Client: The target is a DUF503 domain-containing protein from Desulfovibrionaceae, and the site lies mostly on its beta strands.

Target sequence: MSGTARITRHRPGGKAASATGSKRACRRMKRKHIHMTMFMAVLTVEFSLHGNDNLKAKRRVANSLKQKTRNKFNVAIAEAGTENSLSRLRLAVVSISNSEGHLRSRMDKCALMMEAVCPEEMVDSQVEIYAAD

Starting minibinder, 71 residues: SPLEEAARTAEGYAEVLRRQAERARRAGRRARAARERVRELFFIIMDAHADPSMAAQRRVMERGYEELFLN

Here is the predicted structure of the unmutated complex.
């Protein structure tokens, strides 16, 4: 199994982006306390296409993985950060749930399925989980 | 209905992003890195929902992101 980089990232702690947010937006967020806490997971996997220099071949691998993953799991998926490479394919899988445990299991199963169905080598796998509380 | 479920899913992502942005504003020395990560997450989510059939979901998420960072 290639996924030695699997790491739980559910931590209370800041992660940032450049933002122009306002206090009005913060007040809107407080209404979610009526419902169960939401969690978001991001699974990132990377495959080595081992010397591939054919864009069509890369696209076939990417589209196959995306379709199989979407068909089997309640997730969304896109290529992330390797668009300009012919020999590497990094895919980001995102999902939302009110159960952190179900979400963790879903991401783990996604990674296992993608590794099992793809003949290319998975060289990295990482899961991050973010909470709305 | 499928439309209601799609809206609930998009609002879920928006709620998580709003919380992470709030945490980023309170991160002190790491505030810039934390804000950049929230922006990266937003774009990953948007790219993952790029299919035309998800346009309504994208609009909900975009509106939430704009309210958070433009106001």
């Amino acid at each position: 199994m290639s996924g030695t980089a699997r790491i739980t990232r559910h931590r209370p702690g800041g992660k940032a982006a450049s933002a122009t947010g306002s206090k009005r937006a913060c007040r809107r967020m407080k209404r979610k306390h009526i419902h169960m806490t939401m969690f978001m997971a991001v699974l990132t996997v990377e495959f080595s296409l081992h010397g591939n220099d054919n864009l069509k071949a890369k696209r076939r691998v990417a589209n196959s993985l995306k379709q199989k993953t979407r068909n089997k799991f309640n997730v969304a998926i896109a290529e992330a950060g390797t668009e300009n490479s012919l020999s590497r394919l990094r895919l980001a899988v995102v999902s939302i749930s009110n159960s952190e445990g179900h979400l963790r299991s879903r991401m783990d199963k996604c990674a296992l399925m993608m590794e099992a169905v793809c003949p290319e080598e998975m060289v990295d796998s990482q899961v991050e989980i973010y909470a709305a509380d | 209905s499928p439309l209601e479920e799609a809206a609930r899913t998009a609002e879920g992502y928006a709620e998580v992003l709003r919380r992470q942005a709030e945490r980023a504003r309170r991160a002190g020395r790491r505030a810039r890195a934390a804000r950049e990560r929230v922006r990266e997450l937003f774009f990953i989510i948007m790219d993952a929902h790029a299919d035309p059939s998800m346009a309504a979901q994208r609009r909900v998420m975009e509106r939430g992101y704009e309210e958070l960072f433009l106001n």

Consultant: All structures and binding outcomes here are computed predictions, not measurements.

Client: The first round pairs binder changes Ala7Val and Ile45Leu. Ala7, in helix 1, has no steady contact; Ile45, in helix 2, touches target Met40. How would you categorise the pair?

Consultant: Strongly affinity-enhancing, as predicted, so both carry forward in the current lead. The binder shifts: Leu45 meets target Val94, while binder Leu17, Leu41 and Ile44 gain target Met40, Val42 and Ala80, respectively. Binder Tyr13 loses its hydrogen bond to target Ser95, and binder Arg19 leaves target Asp133. Broader nonpolar packing may explain the gain, but neither change can be credited alone.

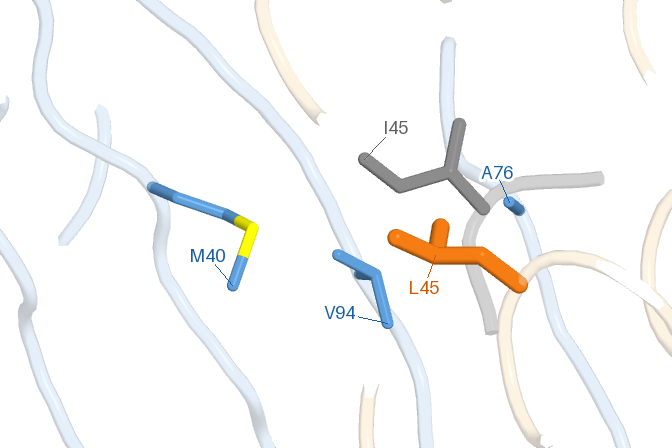
Ile45Leu near target Met40, Ala76 and Val94, with the old side chain gray, the new one orange and target residues blue. The close-ups each come from a single predicted structure, whose polar contacts are dashed; the text counts only contacts that most of the models share.

Client: Gln20, in helix 1, rests on target Tyr130 and hydrogen-bonds to the backbone of target Ala131. How does Gln20Arg compare with the current lead?

Consultant: Its predicted affinity falls far short. No reliable pose emerges, but the longer, charged arginine may not fit where the amide does.

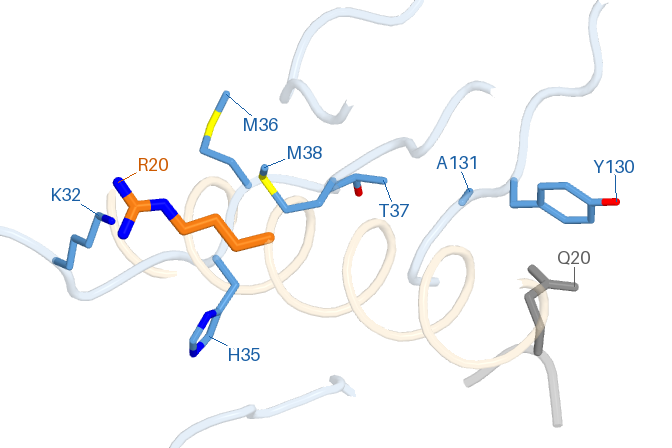
Gln20Arg laid onto the earlier pose, near target Met38, Tyr130 and Ala131.

Client: Tyr13, in helix 1, contacts target Met40, Val94, Ser95 and Ile96, hydrogen-bonding to the Val94 backbone. Does the binder attach better after Tyr13Gln?

Consultant: No, it is predicted to attach far less well, and cannot be placed confidently. Polar glutamine probably suits this largely hydrophobic patch poorly.

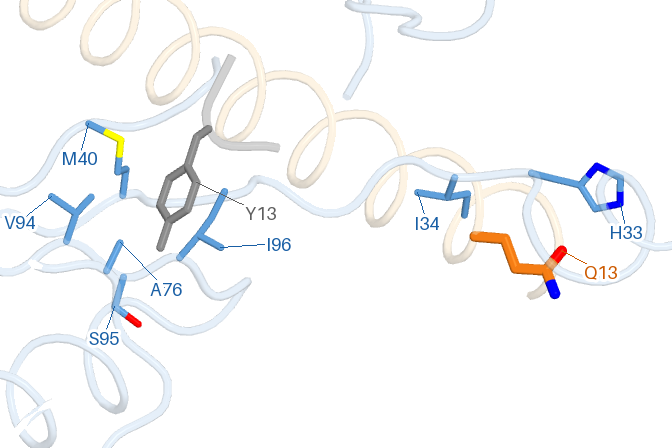
Tyr13Gln laid onto the earlier pose, near target Met40, Val94, Ser95 and Ile96.

Client: Arg19, in helix 1, lies against target Ala132 and hydrogen-bonds to its backbone. Will Arg19Asn bind worse?

Consultant: Yes, far worse in the prediction. Asparagine makes no lasting contact, the pose moves, and binder Arg23 loses its hydrogen bond to target Asp133. The shorter side chain probably lacks the reach.

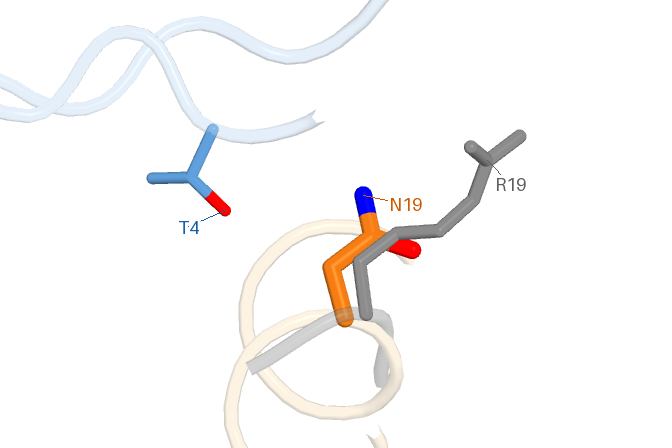
Arg19Asn near target Thr4, with the old binder laid onto the new pose.

Client: Ile44, in helix 2, sits against target Ala80 and Ala92. Which category fits Ile44Met?

Consultant: Sharply affinity-reducing, as modelled. The binder repositions, leaving methionine without a steady partner. A compact, branched side chain may fit these small alanines better than a long, flexible one.

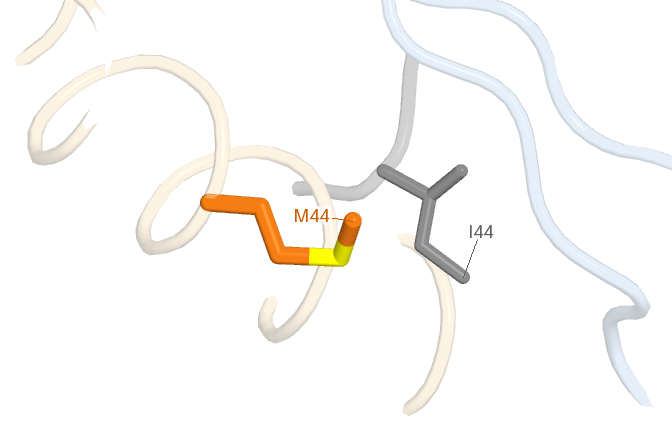
Ile44Met, with the old binder laid onto the new pose.

Client: Arg23, in helix 1, hydrogen-bonds to the backbone of target Asp133. How does Arg23Asn compare?

Consultant: It falls far short of the current lead in predicted affinity. The pose shifts and asparagine holds no contact, perhaps because it cannot reach the end of the target chain.

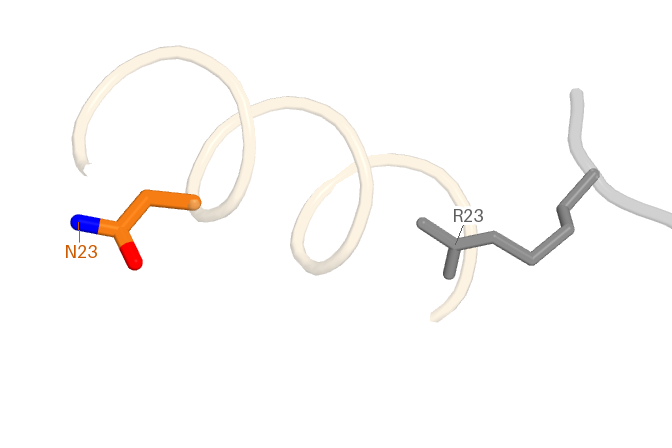
Arg23Asn, with the old binder laid onto the new pose.

Client: In helix 2, Leu45 touches target Val94, and Ala48 touches target Ala76 and Ile77. Do Leu45Thr and Ala48Ser together improve attachment?

Consultant: No, predicted attachment is much weaker. Serine keeps alanine's partners, but threonine only grazes target Met40 and Val94. In the altered pose, binder Leu41 loses target Val42, and binder Ile44 loses both alanines. Hydroxyl groups probably suit this nonpolar surface poorly, though the two effects cannot be separated.

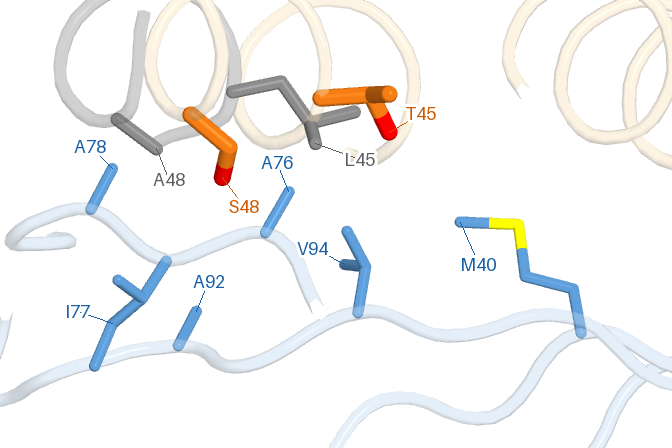
Leu45Thr and Ala48Ser near target Met40, Ala76, Ile77 and Val94.

Client: Ala34, in helix 2, has no regular target partner. Is Ala34Leu going to bind worse?

Consultant: No, it is predicted to bind better, and becomes the current lead. Leucine brushes target Tyr130, and binder Tyr13 gains target Ala76. It may extend the hydrophobic interface, although such light contact is a thin explanation.

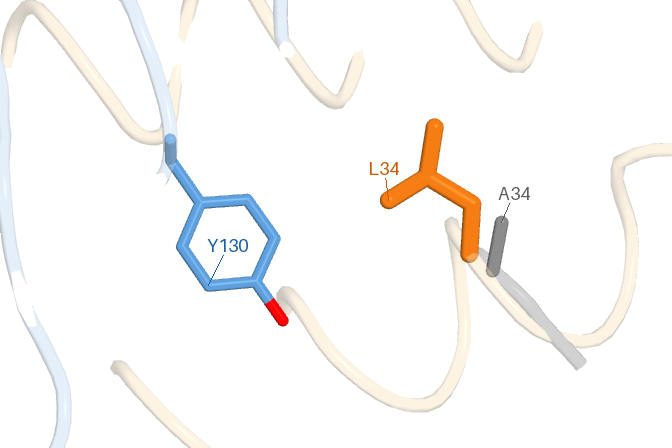
Ala34Leu near target Tyr130.

Client: Binder Tyr13 now touches target Met40, Ala76, Val94, Ser95 and Ile96, keeping its hydrogen bond to Val94. How would you classify Tyr13Phe?

Consultant: Affinity-neutral in the prediction, so tyrosine stays. Phenylalanine keeps the packing without the hydrogen bond, suggesting that the hydroxyl adds little.

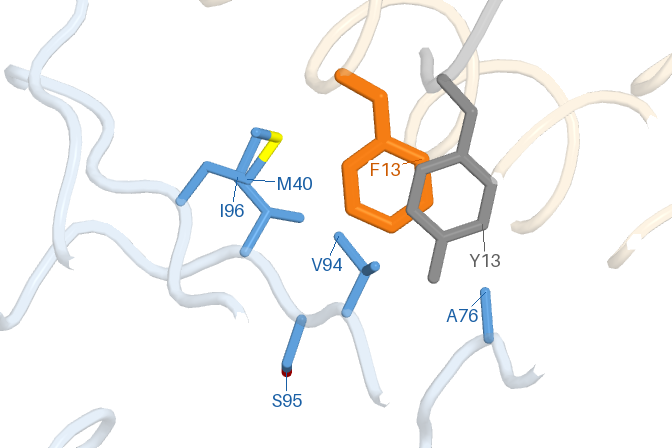
Tyr13Phe near target Met40, Ala76, Val94, Ser95 and Ile96.

Client: In helix 2, Leu41 contacts target Val42 and Tyr130, and Ile44 contacts target Ala80 and Ala92. How does a round combining Leu41Phe and Ile44Leu compare?

Consultant: Its computed affinity is far below the current lead's, with no dependable pose. A bulkier ring or altered branching could disturb the fit, but neither can be singled out.

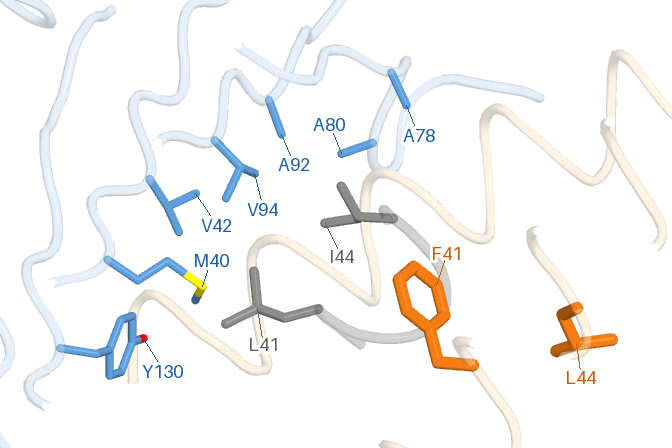
Leu41Phe and Ile44Leu laid onto the earlier pose, near target Val42, Ala80, Ala92 and Tyr130.

Client: Ala31, in helix 2, makes no steady target contact. Does the binder attach better with Ala31Gly?

Consultant: Yes, it is predicted to attach better, and the change joins the current lead. Glycine has no steady partner either, so the contacts do not explain this.

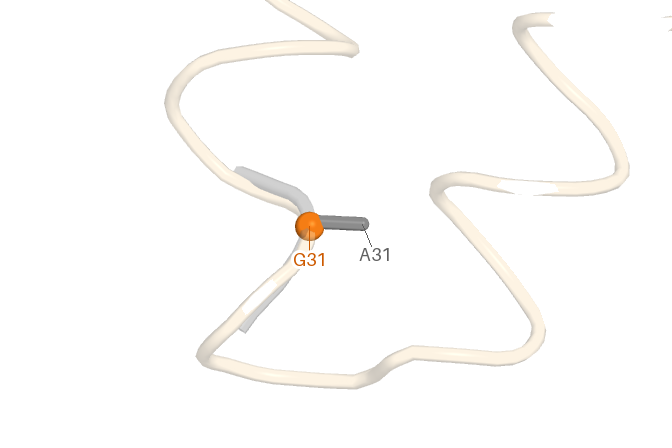
Ala31Gly, with no target residue close enough to draw.

Client: In this lead, binder Arg23 no longer holds a steady contact. Will Arg23Gln bind worse?

Consultant: No, about equally in the prediction, and arginine stays. Glutamine touches target Arg11. Unlike asparagine earlier, it has no hydrogen bond to replace, which may explain the tolerance.

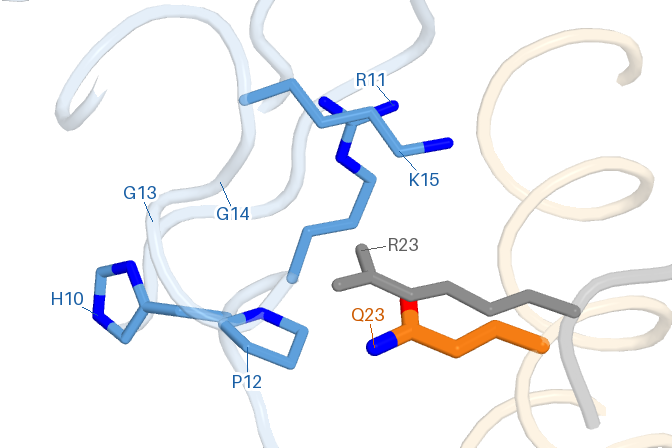
Arg23Gln near target His10, Arg11 and Pro12.

Client: Met54, in a binder loop, has no lasting target contact. What category is Met54Gln?

Consultant: Affinity-neutral, as computed, and not carried forward. Glutamine also finds no partner, so this position probably lies outside the interface.

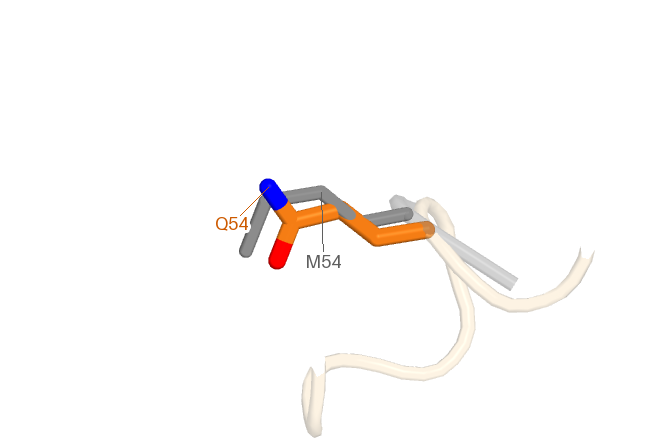
Met54Gln, with no target residue close enough to draw.

Client: Asp47, in helix 2, rests against target Ala78. How does Asp47Arg compare with the current lead?

Consultant: It matches the lead closely in predicted affinity, so aspartate stays. Arginine forms a salt bridge with target Glu83 and a hydrogen bond to the backbone of target Glu79. The cost of shedding water and ordering a flexible side chain may offset both.

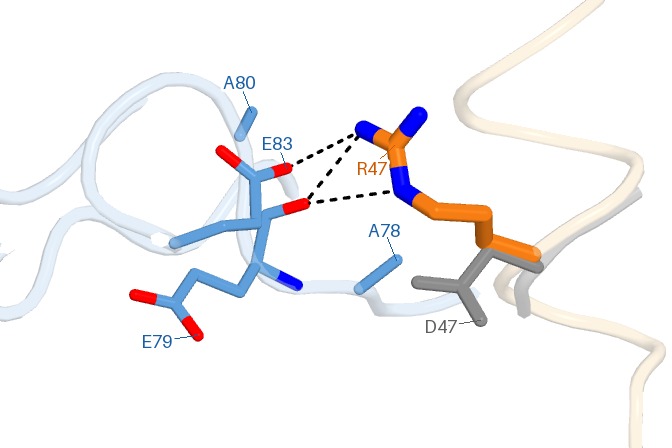
Asp47Arg near target Ala78, Glu79, Ala80 and Glu83.

Client: Binder Ile44 still touches target Ala80 and Ala92. Does Ile44Val improve attachment?

Consultant: No, modelled attachment is about as before, and isoleucine stays. Valine retains only target Ala92. It shares isoleucine's branching next to the backbone, which may be why it is tolerated where methionine is not.

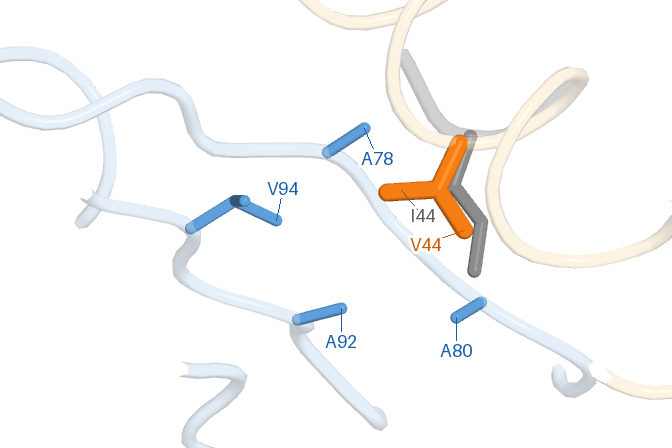
Ile44Val near target Ala78, Ala80, Ala92 and Val94.

Client: Binder Leu41 lies against target Val42 and Tyr130. Is Leu41Glu going to bind worse?

Consultant: Yes, it is expected to bind far worse. Glutamate still touches target Val42 and hydrogen-bonds to target Tyr130, but sits near target Glu128. Repulsion between like charges, plus a charge on a nonpolar patch, probably outweighs the new bond.

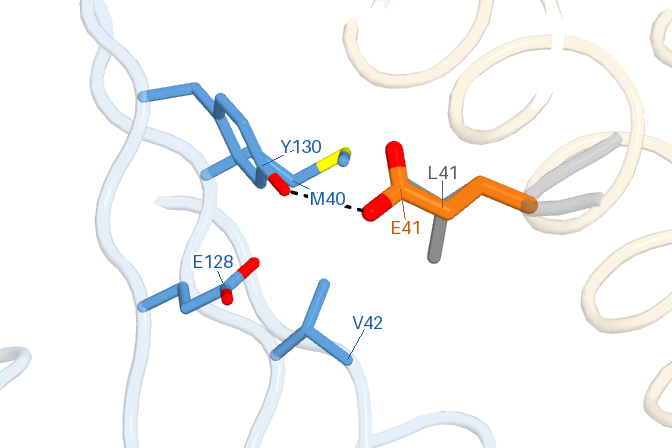
Leu41Glu near target Met40, Val42, Glu128 and Tyr130.

Client: Binder Tyr13 covers target Met40, Val94, Ser95 and Ile96, still hydrogen-bonding to Val94. How would you categorise Tyr13Met?

Consultant: Affinity-neutral, as predicted, so the lead is unchanged. Methionine covers the same residues without the hydrogen bond. Alongside phenylalanine and glutamine, this suggests that hydrophobic bulk matters more than an aromatic ring.

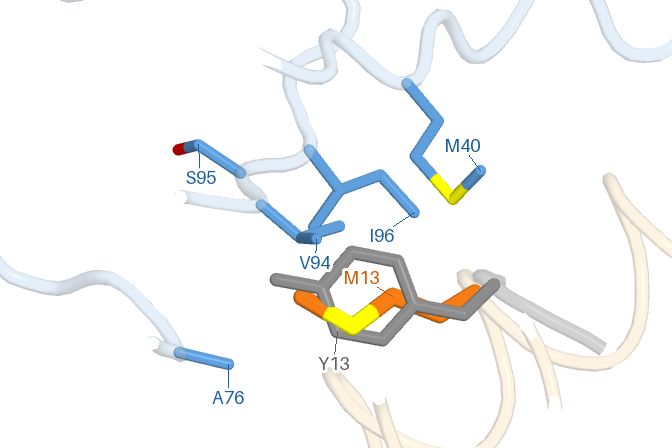
Tyr13Met near target Met40, Ala76, Val94, Ser95 and Ile96.

Client: Which design ranks best overall?

Consultant: The one carrying Ala7Val, Ala31Gly, Ala34Leu and Ile45Leu. It is predicted to bind far better than the start, with a confidently modelled interface.

Its sequence: SPLEEAVRTAEGYAEVLRRQAERARRAGRRGRALRERVRELFFILMDAHADPSMAAQRRVMERGYEELFLN

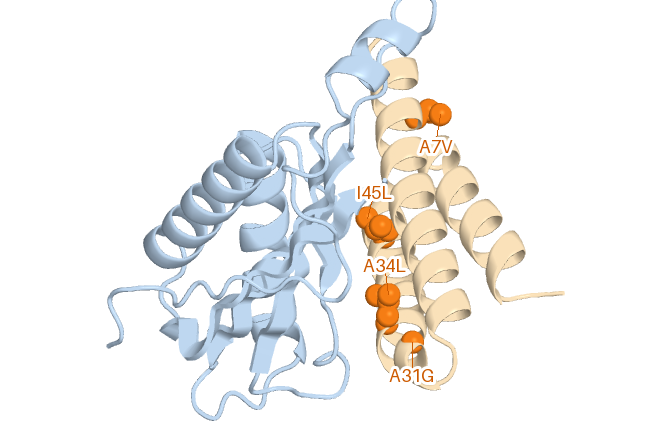
The whole final complex, with the target pale blue, the binder pale orange and side chains that differ from the start as orange spheres.

Client: What does this target want from a binder?

Consultant: The predictions favor two helices laying nonpolar side chains across its strands. Binder position 13 wants a large hydrophobic residue against target Met40, Val94 and Ile96; tyrosine, phenylalanine and methionine all serve. Helix 2 does best with leucine at 41, isoleucine or valine at 44, and leucine at 34 beside target Tyr130. Binder Leu45 and Ala48 are favored too, though only paired changes support them, and binder Gly31 helps for no evident reason.

Around that core, the predictions favor binder Gln20 bonding to the backbone of target Ala131, and binder Arg19 reaching target Ala132. Binder Arg37 pairs with target Glu128, though no round tests it.

In the binder, they disfavor glutamine at 13, asparagine at 19 or 23, arginine at 20, negative charge at 41 and methionine at 44, along with Phe41 paired with Leu44, or Thr45 with Ser48. An extra salt bridge or hydrogen bond does not by itself promise stronger predicted binding.